# Designing a minibinder against a Chitinimonas GAF domain-containing protein

The target is a GAF domain-containing protein from Chitinimonas.

Target sequence: MHDTNLFKNLYTMLGEGKLDRAKFFALLSRTLVQEVGCTRASFWFYTGTLQDSAVCEGLYDASDGQWSSGMTLSEDDFPDYFTAMREERLIVASDARTYPATEGFNDAYLEPLNIYSVLNAAIELDGSPLGLVCCENTVQIKVWSQQDLQYLQQAAAMVGLAMKKFGG

Starting binder, the first template: SSNKKMILILVEVMTKKKAQGFKDAFNENLGKKATVELNKNGKLDLKEVAKKLDKLSEDDLKQAKEILSKILNQ

Structure prediction before any mutation:
């Protein structure tokens, strides 16, 4: 079972001023990898009001144990992905290389990084789209469970609330 | 336990300077029950820390987590 008390711990620490924004996303990305049992987890925020461009706030990759940020995604490069996230707010692509919304990533993203599976959920606040959270599995296909989906959606909801604190 | 998991996640992201601070504070406050040590590279070994945390009650784990959060806030 995935441990939702870890989310409560991180949110409490954030509210007590013990975590800055960068540390919050670094710890949360690491938590997702641990609890979902996947290779990579990341948080991305839209850079405007059109939901057609996003910047990575934080990514943890367990294959090398490294954190990164600042990468960008654009609808110009990945139109099916952005359309799906706007319309569906959830992508459950256990076989991401053949899934319509994610197969456009094959050459530039999935194959170079050895990624087979993608699970994405929208980050929203009061119905307004803010960004997305991603879990990814390398080396082999991971079939995303209902618990994985629910856990990721809970993380997304917490991040939506946390953004009030960052945005004032 | 959630407290043990959170401690290990926090330990993984800390700097060498903060690792020394955690070692000193942990051993001062909980040293009668368990001690942690730095490896030759000045870092905390996650497997060894996990073994030491297994010796602690949930109340002691809460105390260890609070020590860690104060160190990270510095």

Every structure and binding outcome described here is predicted by computer rather than measured.

## Lys5 to Gln and Leu10 to Ile

Problem: In the binder's first helix, Lys5 forms salt bridges with target Asp3 and Glu35 and touches Leu6, while Leu10 rests against target Met13 and Leu27. What happens when they become Gln and Ile, respectively?

Solution: The variant scores far below the template and has no reliable predicted placement. Losing the positive charge is a plausible cause, though isoleucine's different branching may also matter.

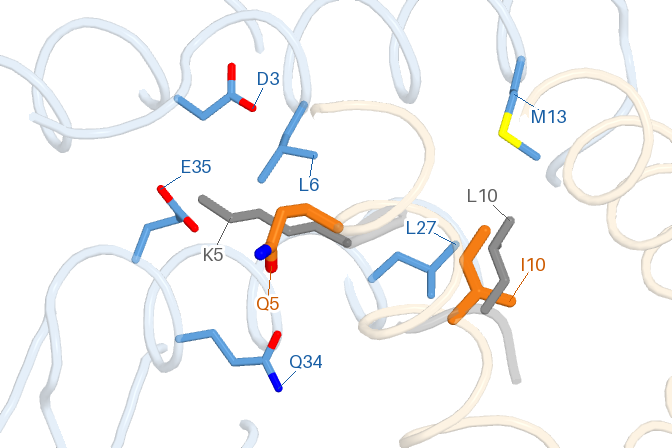
Lys5 to Gln and Leu10 to Ile, with old side chains in gray, new ones in orange, and target residues including Asp3, Met13, Leu27 and Glu35 in blue. The close-ups each come from a single predicted structure, whose polar contacts are dashed; the text counts only contacts that most of the models share.

## Ile9 to Trp

Problem: Binder Ile9, also in the first helix, nestles among target Leu27, Arg30, Thr31 and Gln34. How does tryptophan fare there?

Solution: By the model, this variant is much less likely to bind. No trustworthy complex emerges, perhaps because the double ring cannot fit the space that isoleucine fills.

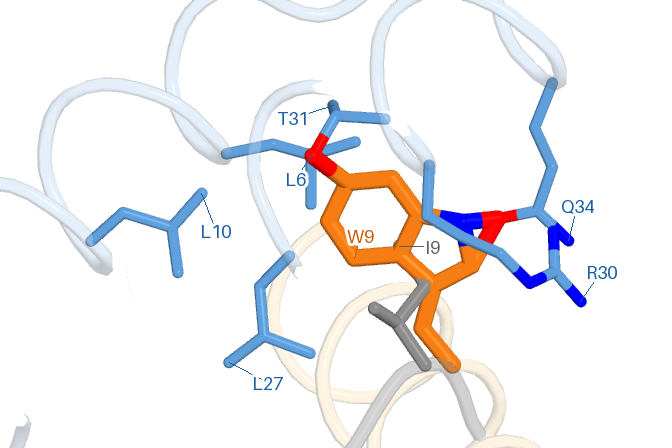
Ile9 to Trp, with target Leu27, Arg30, Thr31 and Gln34.

## Ser2 to His

Problem: At the start of the binder's first helix, Ser2 makes a hydrogen bond to target Asp3. What does histidine do in its place?

Solution: It is far inferior by the score, and the binder's position becomes uncertain. Histidine can form hydrogen bonds too, but probably cannot reproduce the geometry of serine's small hydroxyl.

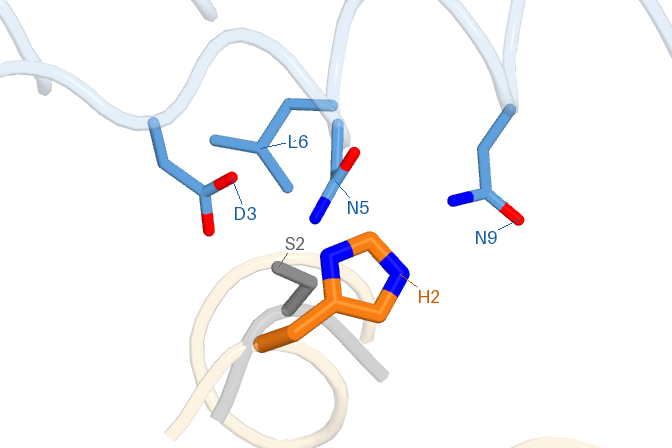
Ser2 to His, with target Asp3, Asn5, Leu6 and Asn9.

## Glu12 to Trp and Lys65 to Leu

Problem: Glu12, in the binder's first helix, lies against target Arg30 and Trp67 and forms a salt bridge with the arginine. Lys65, in its fourth helix, hydrogen-bonds to target Asn9. What follows from Trp at 12 and Leu at 65?

Solution: The pair scores far below the template, with no dependable docking. Each mutation removes a polar group that has a partner on the target, so either could be responsible.

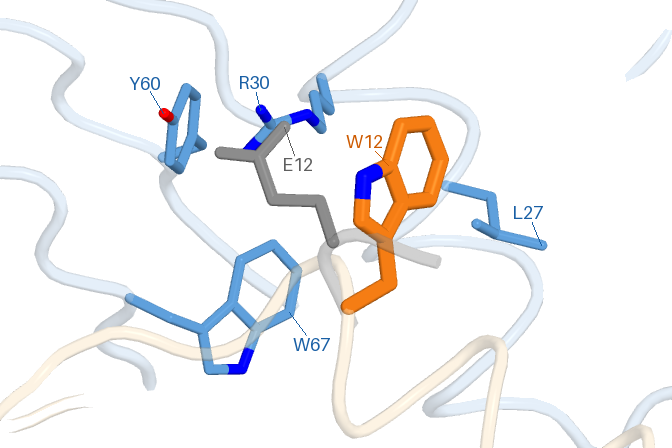
Glu12 to Trp, with target Leu27, Arg30, Tyr60 and Trp67.

## Glu12 to Asp

Problem: Binder Glu12 pairs with target Arg30 and touches Trp67. How does aspartate, with the same charge and one carbon fewer, compare?

Solution: The variant scores above the template and replaces it. Asp12 keeps the salt bridge but gives up the packing against Arg30 and Trp67, while binder Ser69 trades its hydrogen bond to target Lys18 for a packing contact. The shorter, less flexible acid may hold its charge in a better position, though the contacts alone do not explain the gain.

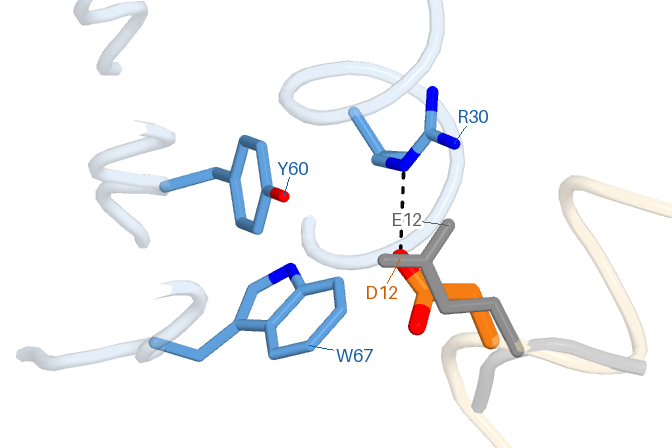
Glu12 to Asp, with target Arg30, Tyr60 and Trp67.

## Asp12 to Ile

Problem: The binder's new Asp12 meets the target through its salt bridge with Arg30. What if hydrophobic isoleucine takes over?

Solution: Binding becomes much less likely, by the model, which cannot place the binder with confidence. Target Trp67 is nearby, but a greasy side chain apparently cannot compensate for leaving Arg30 without its partner.

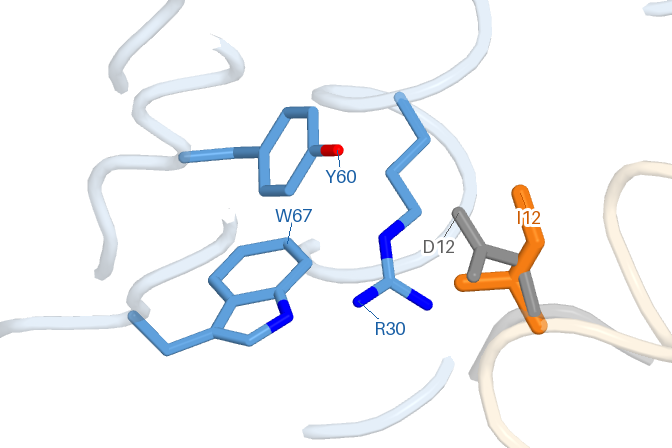
Asp12 to Ile, with target Arg30, Tyr60 and Trp67.

## Ser2 to Phe

Problem: Binder Ser2 still hydrogen-bonds to target Asp3. How does the design respond to phenylalanine here?

Solution: It scores far below the template and lacks a credible bound arrangement. The ring offers no hydrogen bond and, like histidine, is much bulkier than serine, suggesting that this position needs something small and polar.

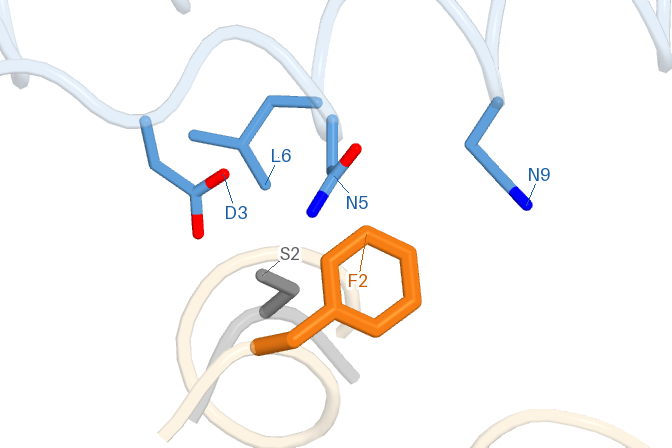
Ser2 to Phe, with target Asp3, Asn5, Leu6 and Asn9.

## Asn73 to Met

Problem: Near the end of the binder's fourth helix, Asn73 leans on target Lys18. Does methionine change the picture?

Solution: The two designs score about level, so the template stays. Met73 touches the same lysine, which suggests that this contact does not depend on asparagine's amide.

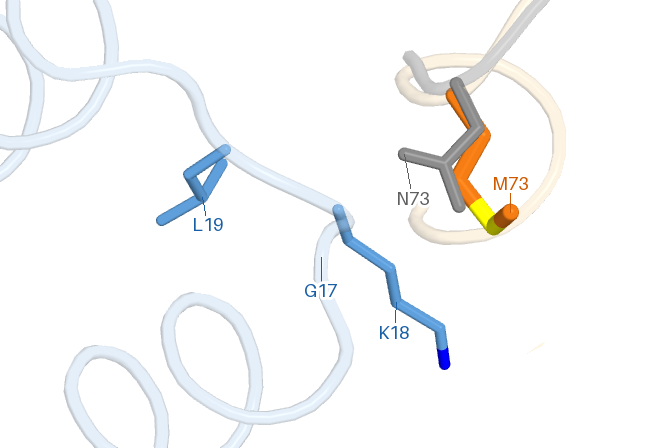
Asn73 to Met, with target Gly17, Lys18 and Leu19.

## Ile9 to Tyr and Val13 to Leu

Problem: Binder Ile9 contacts target Leu27, Arg30, Thr31 and Gln34. One helical turn along, Val13 touches target Ala26, Leu27 and Trp67. What comes of enlarging them to Tyr and Leu?

Solution: The variant is far inferior by the score, and its placement is unresolved. Tyrosine may crowd position 9, as suspected for tryptophan, but leucine's effect cannot be separated out.

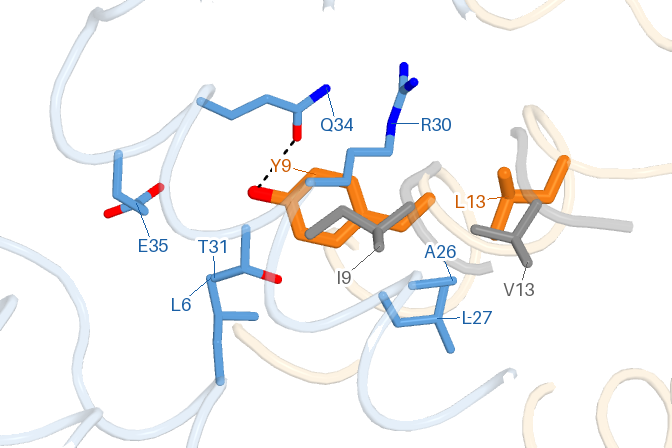
Ile9 to Tyr and Val13 to Leu, with target Ala26, Leu27, Arg30, Thr31 and Gln34.

## Lys5 to Tyr and Ile9 to Met

Problem: Binder Lys5 bridges target Asp3 and Glu35 beside Leu6, and Ile9 sits against the target helix spanning Leu27 to Gln34. How do Tyr at 5 and Met at 9 perform?

Solution: Together they score far below the template, leaving no reliable contacts to inspect. Tyrosine lacks the charge for the salt bridges, and methionine is more flexible than isoleucine. Either change might account for the drop.

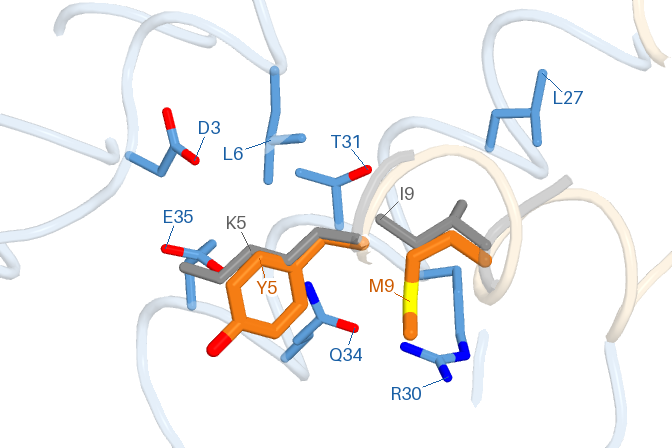
Lys5 to Tyr and Ile9 to Met, overlaid on the template's pose, with target Asp3, Leu27, Arg30 and Glu35.

## Lys18 to Glu

Problem: The binder's own Lys18, in its second helix, lies close to another positive residue, target Lys23. What does a switch to glutamate do?

Solution: The variant is more likely to bind, by the model, and becomes the template. Glu18 forms a salt bridge with target Lys23, which binder Val13 now touches as well. Turning repulsion into attraction is the likely reason.

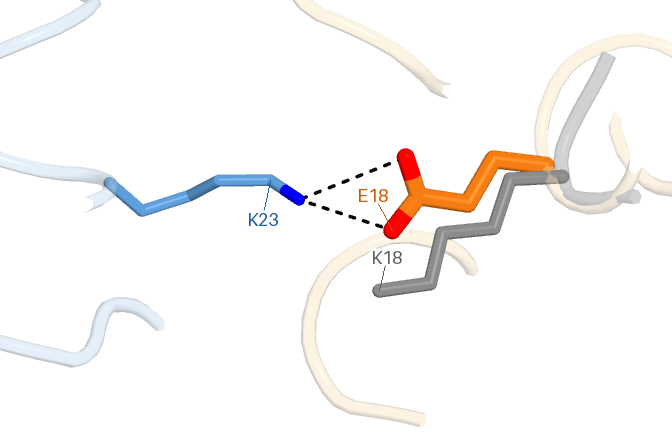
Binder Lys18 to Glu, with target Lys23.

## Asp12 to Tyr

Problem: In this template, binder Asp12 remains paired with target Arg30. How does tyrosine fare beside the arginine?

Solution: It scores far below aspartate, and the prediction settles on no clear complex. Aromatic rings can stack against arginine, but this result, like that for isoleucine, points to a need for negative charge.

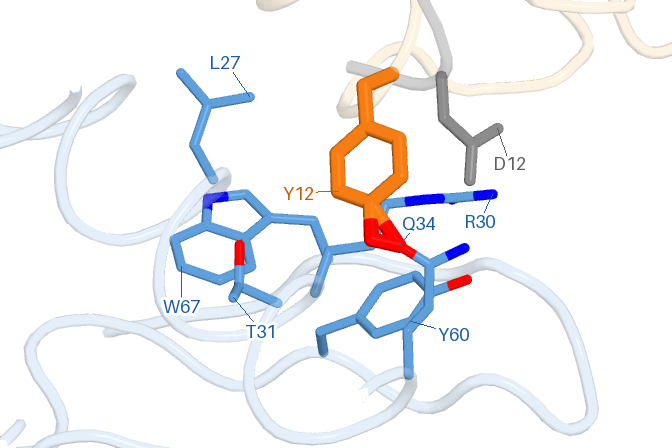
Asp12 to Tyr, with target Arg30, Tyr60 and Trp67 among the residues shown.

## Lys5 to His

Problem: Binder Lys5 reaches both Asp3 and Glu35 on the target while lying against Leu6. What happens when histidine is the only mutation?

Solution: The result is far inferior by the score, with no convincing placement. Histidine is shorter and mostly uncharged at neutral pH, so it probably cannot engage both acids. Here the cost of replacing Lys5 appears without a second mutation to obscure it.

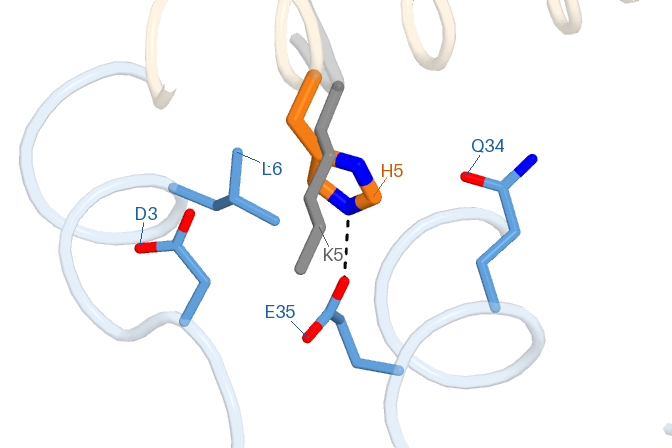
Lys5 to His, with target Asp3, Leu6, Gln34 and Glu35.

## Asp12 to Lys and Leu72 to Tyr

Problem: Binder Asp12 pairs with target Arg30, whereas Leu72, in the fourth helix, only grazes target Met13, Lys18 and Lys23. What is the effect of Lys at 12 and Tyr at 72?

Solution: By the model, the variant is much less likely to bind, and its orientation is uncertain. Lysine would be expected to repel Arg30, which fits the other results at position 12. Tyrosine's share is unknown.

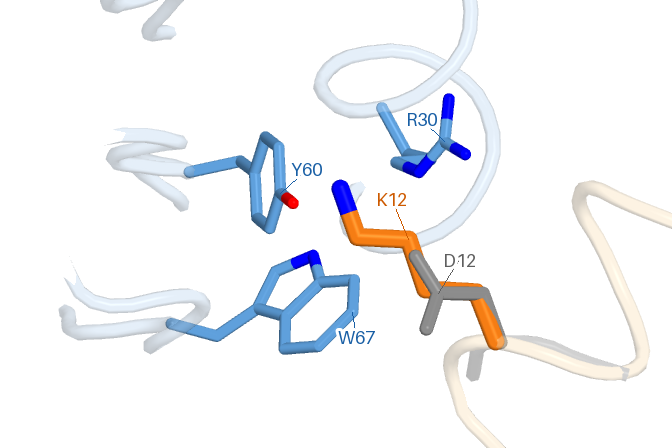
Asp12 to Lys, overlaid on the template's pose, with target Arg30, Tyr60 and Trp67.

## Lys70 to Asp and Asn73 to Ala

Problem: In the binder's fourth helix, Lys70 has no consistent partner on the target, and Asn73 rests against target Lys18. How do Asp at 70 and Ala at 73 compare?

Solution: They are superior by the score, and both are carried forward. Asp70 forms a salt bridge with target Lys18, which Ala73 still touches. Binder Ser69 shifts its packing from that lysine to target Met13, Leu72 settles against target Lys23, and Val13 loses contact with target Ala26. The added charge pair is a plausible explanation, although neither mutation is tested alone.

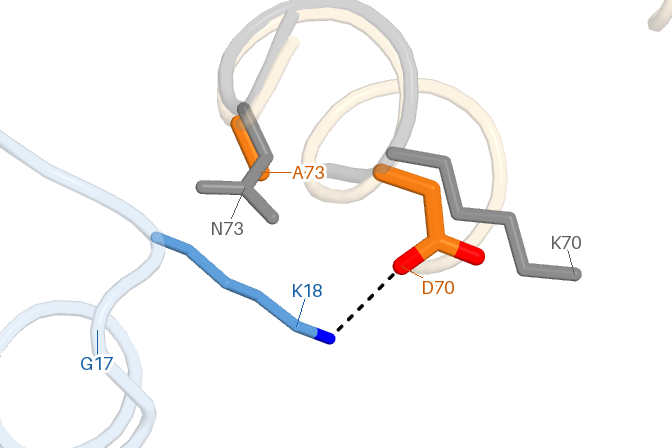
Lys70 to Asp and Asn73 to Ala, with target Gly17 and Lys18.

## Val13 to Phe and Glu28 to Lys

Problem: Binder Val13 now lies against target Leu27 and Trp67, while Glu28, in the second helix, makes no lasting target contact. What happens with Phe at 13 and Lys at 28?

Solution: This variant scores above the template and takes its place. Phe13 reaches target Lys23 and Ala26 as well as Leu27 and Trp67, and Lys28 finds no regular partner. Target Lys23 loses its salt bridge with binder Glu18 and its packing with Leu72. The ring's broader hydrophobic contact may outweigh those losses, but Lys28 could contribute indirectly.

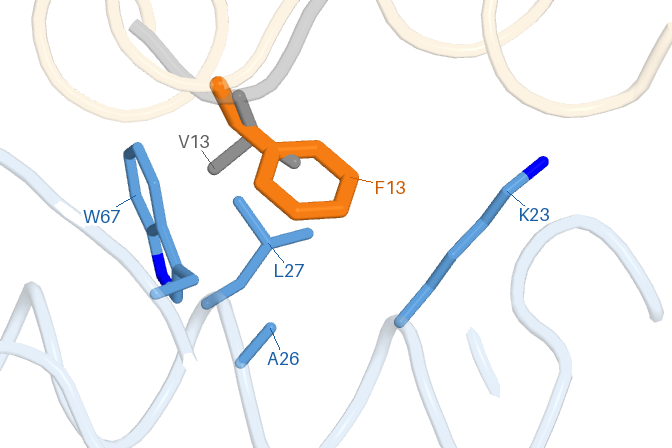
Val13 to Phe, with target Lys23, Ala26, Leu27 and Trp67.

## Ile9 to Gln

Problem: In the current template, binder Ile9 fits against target Arg30, Thr31 and Gln34. How does glutamine do among these polar neighbors?

Solution: It scores far below isoleucine and yields no dependable complex. Polar residues also have nonpolar carbon surfaces, and compact, branched isoleucine probably fits these better than a flexible amide or a large ring does.

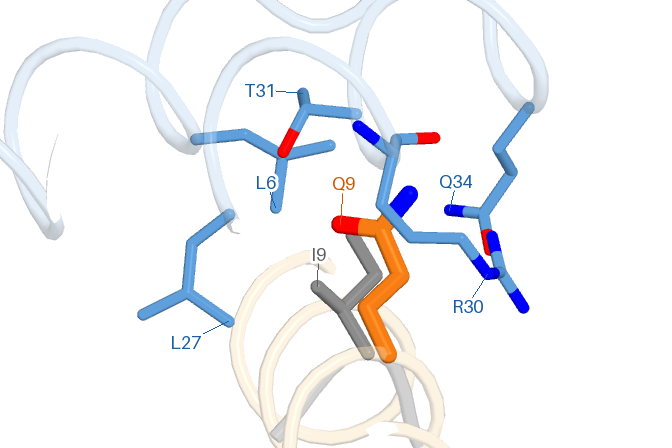
Ile9 to Gln, overlaid on the template's pose, with target Leu27, Arg30, Thr31 and Gln34.

## Lys5 to Asn and Phe13 to Trp

Problem: Binder Lys5 pairs with target Asp3 and Glu35 and touches Leu6, while Phe13 covers target Lys23, Ala26, Leu27 and Trp67. What do Asn at 5 and Trp at 13 bring?

Solution: The variant is far inferior by the score. Trp13 keeps phenylalanine's partners, but binder Asn5 retains only the Leu6 contact, and binder Lys65 stops packing against target Asn9. The missing salt bridges are the likeliest cause, in line with the other position 5 variants, though tryptophan's bulk may add to it.

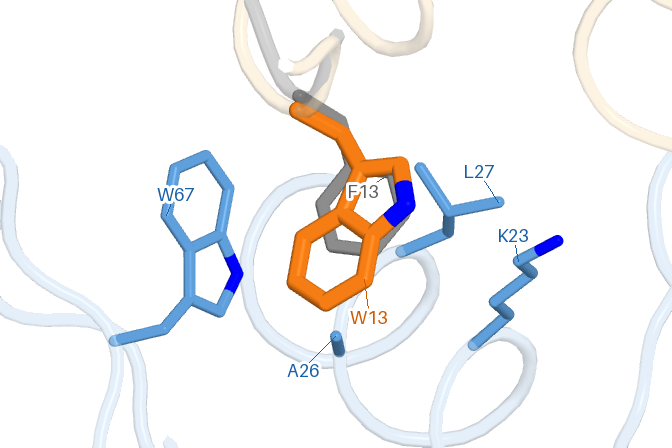
Phe13 to Trp, with target Lys23, Ala26, Leu27 and Trp67.

## The final design and what the target wants

The best design carries Glu12 to Asp, Val13 to Phe, Lys18 to Glu, Glu28 to Lys, Lys70 to Asp and Asn73 to Ala. It scores far above the starting binder, and its interface is predicted with confidence.

Final sequence: SSNKKMILILVDFMTKKEAQGFKDAFNKNLGKKATVELNKNGKLDLKEVAKKLDKLSEDDLKQAKEILSDILAQ

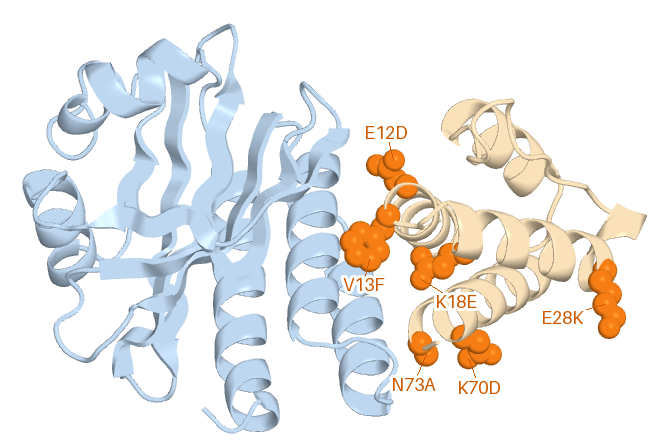
The final complex, with the target in pale blue, the binder in pale orange and side chains that differ from the start as orange spheres.

The predictions favor a first helix that combines hydrophobic packing with well-placed polar groups. Binder Met6 lies against target Leu6, Asn9 and Leu10, and binder Leu10 against target Met13 and Leu27. Position 9 suits compact isoleucine, while position 13 has room for phenylalanine. Alongside them, the model prefers small Ser2 for target Asp3 and Asn5, long and positive Lys5 for target Asp3 and Glu35, and short, negative Asp12 for target Arg30.

On the fourth helix, the favored design offers Glu66 and Asp70 to target Lys18, and Lys65 to target Asn9, while position 73 appears tolerant. At binder position 18, glutamate is preferred to lysine, although its salt bridge is absent from the final complex.

The predictions argue against rings at position 2, bulky or polar replacements for Ile9, removing the charge at position 5 or 12, and placing a positive side chain beside target Lys23.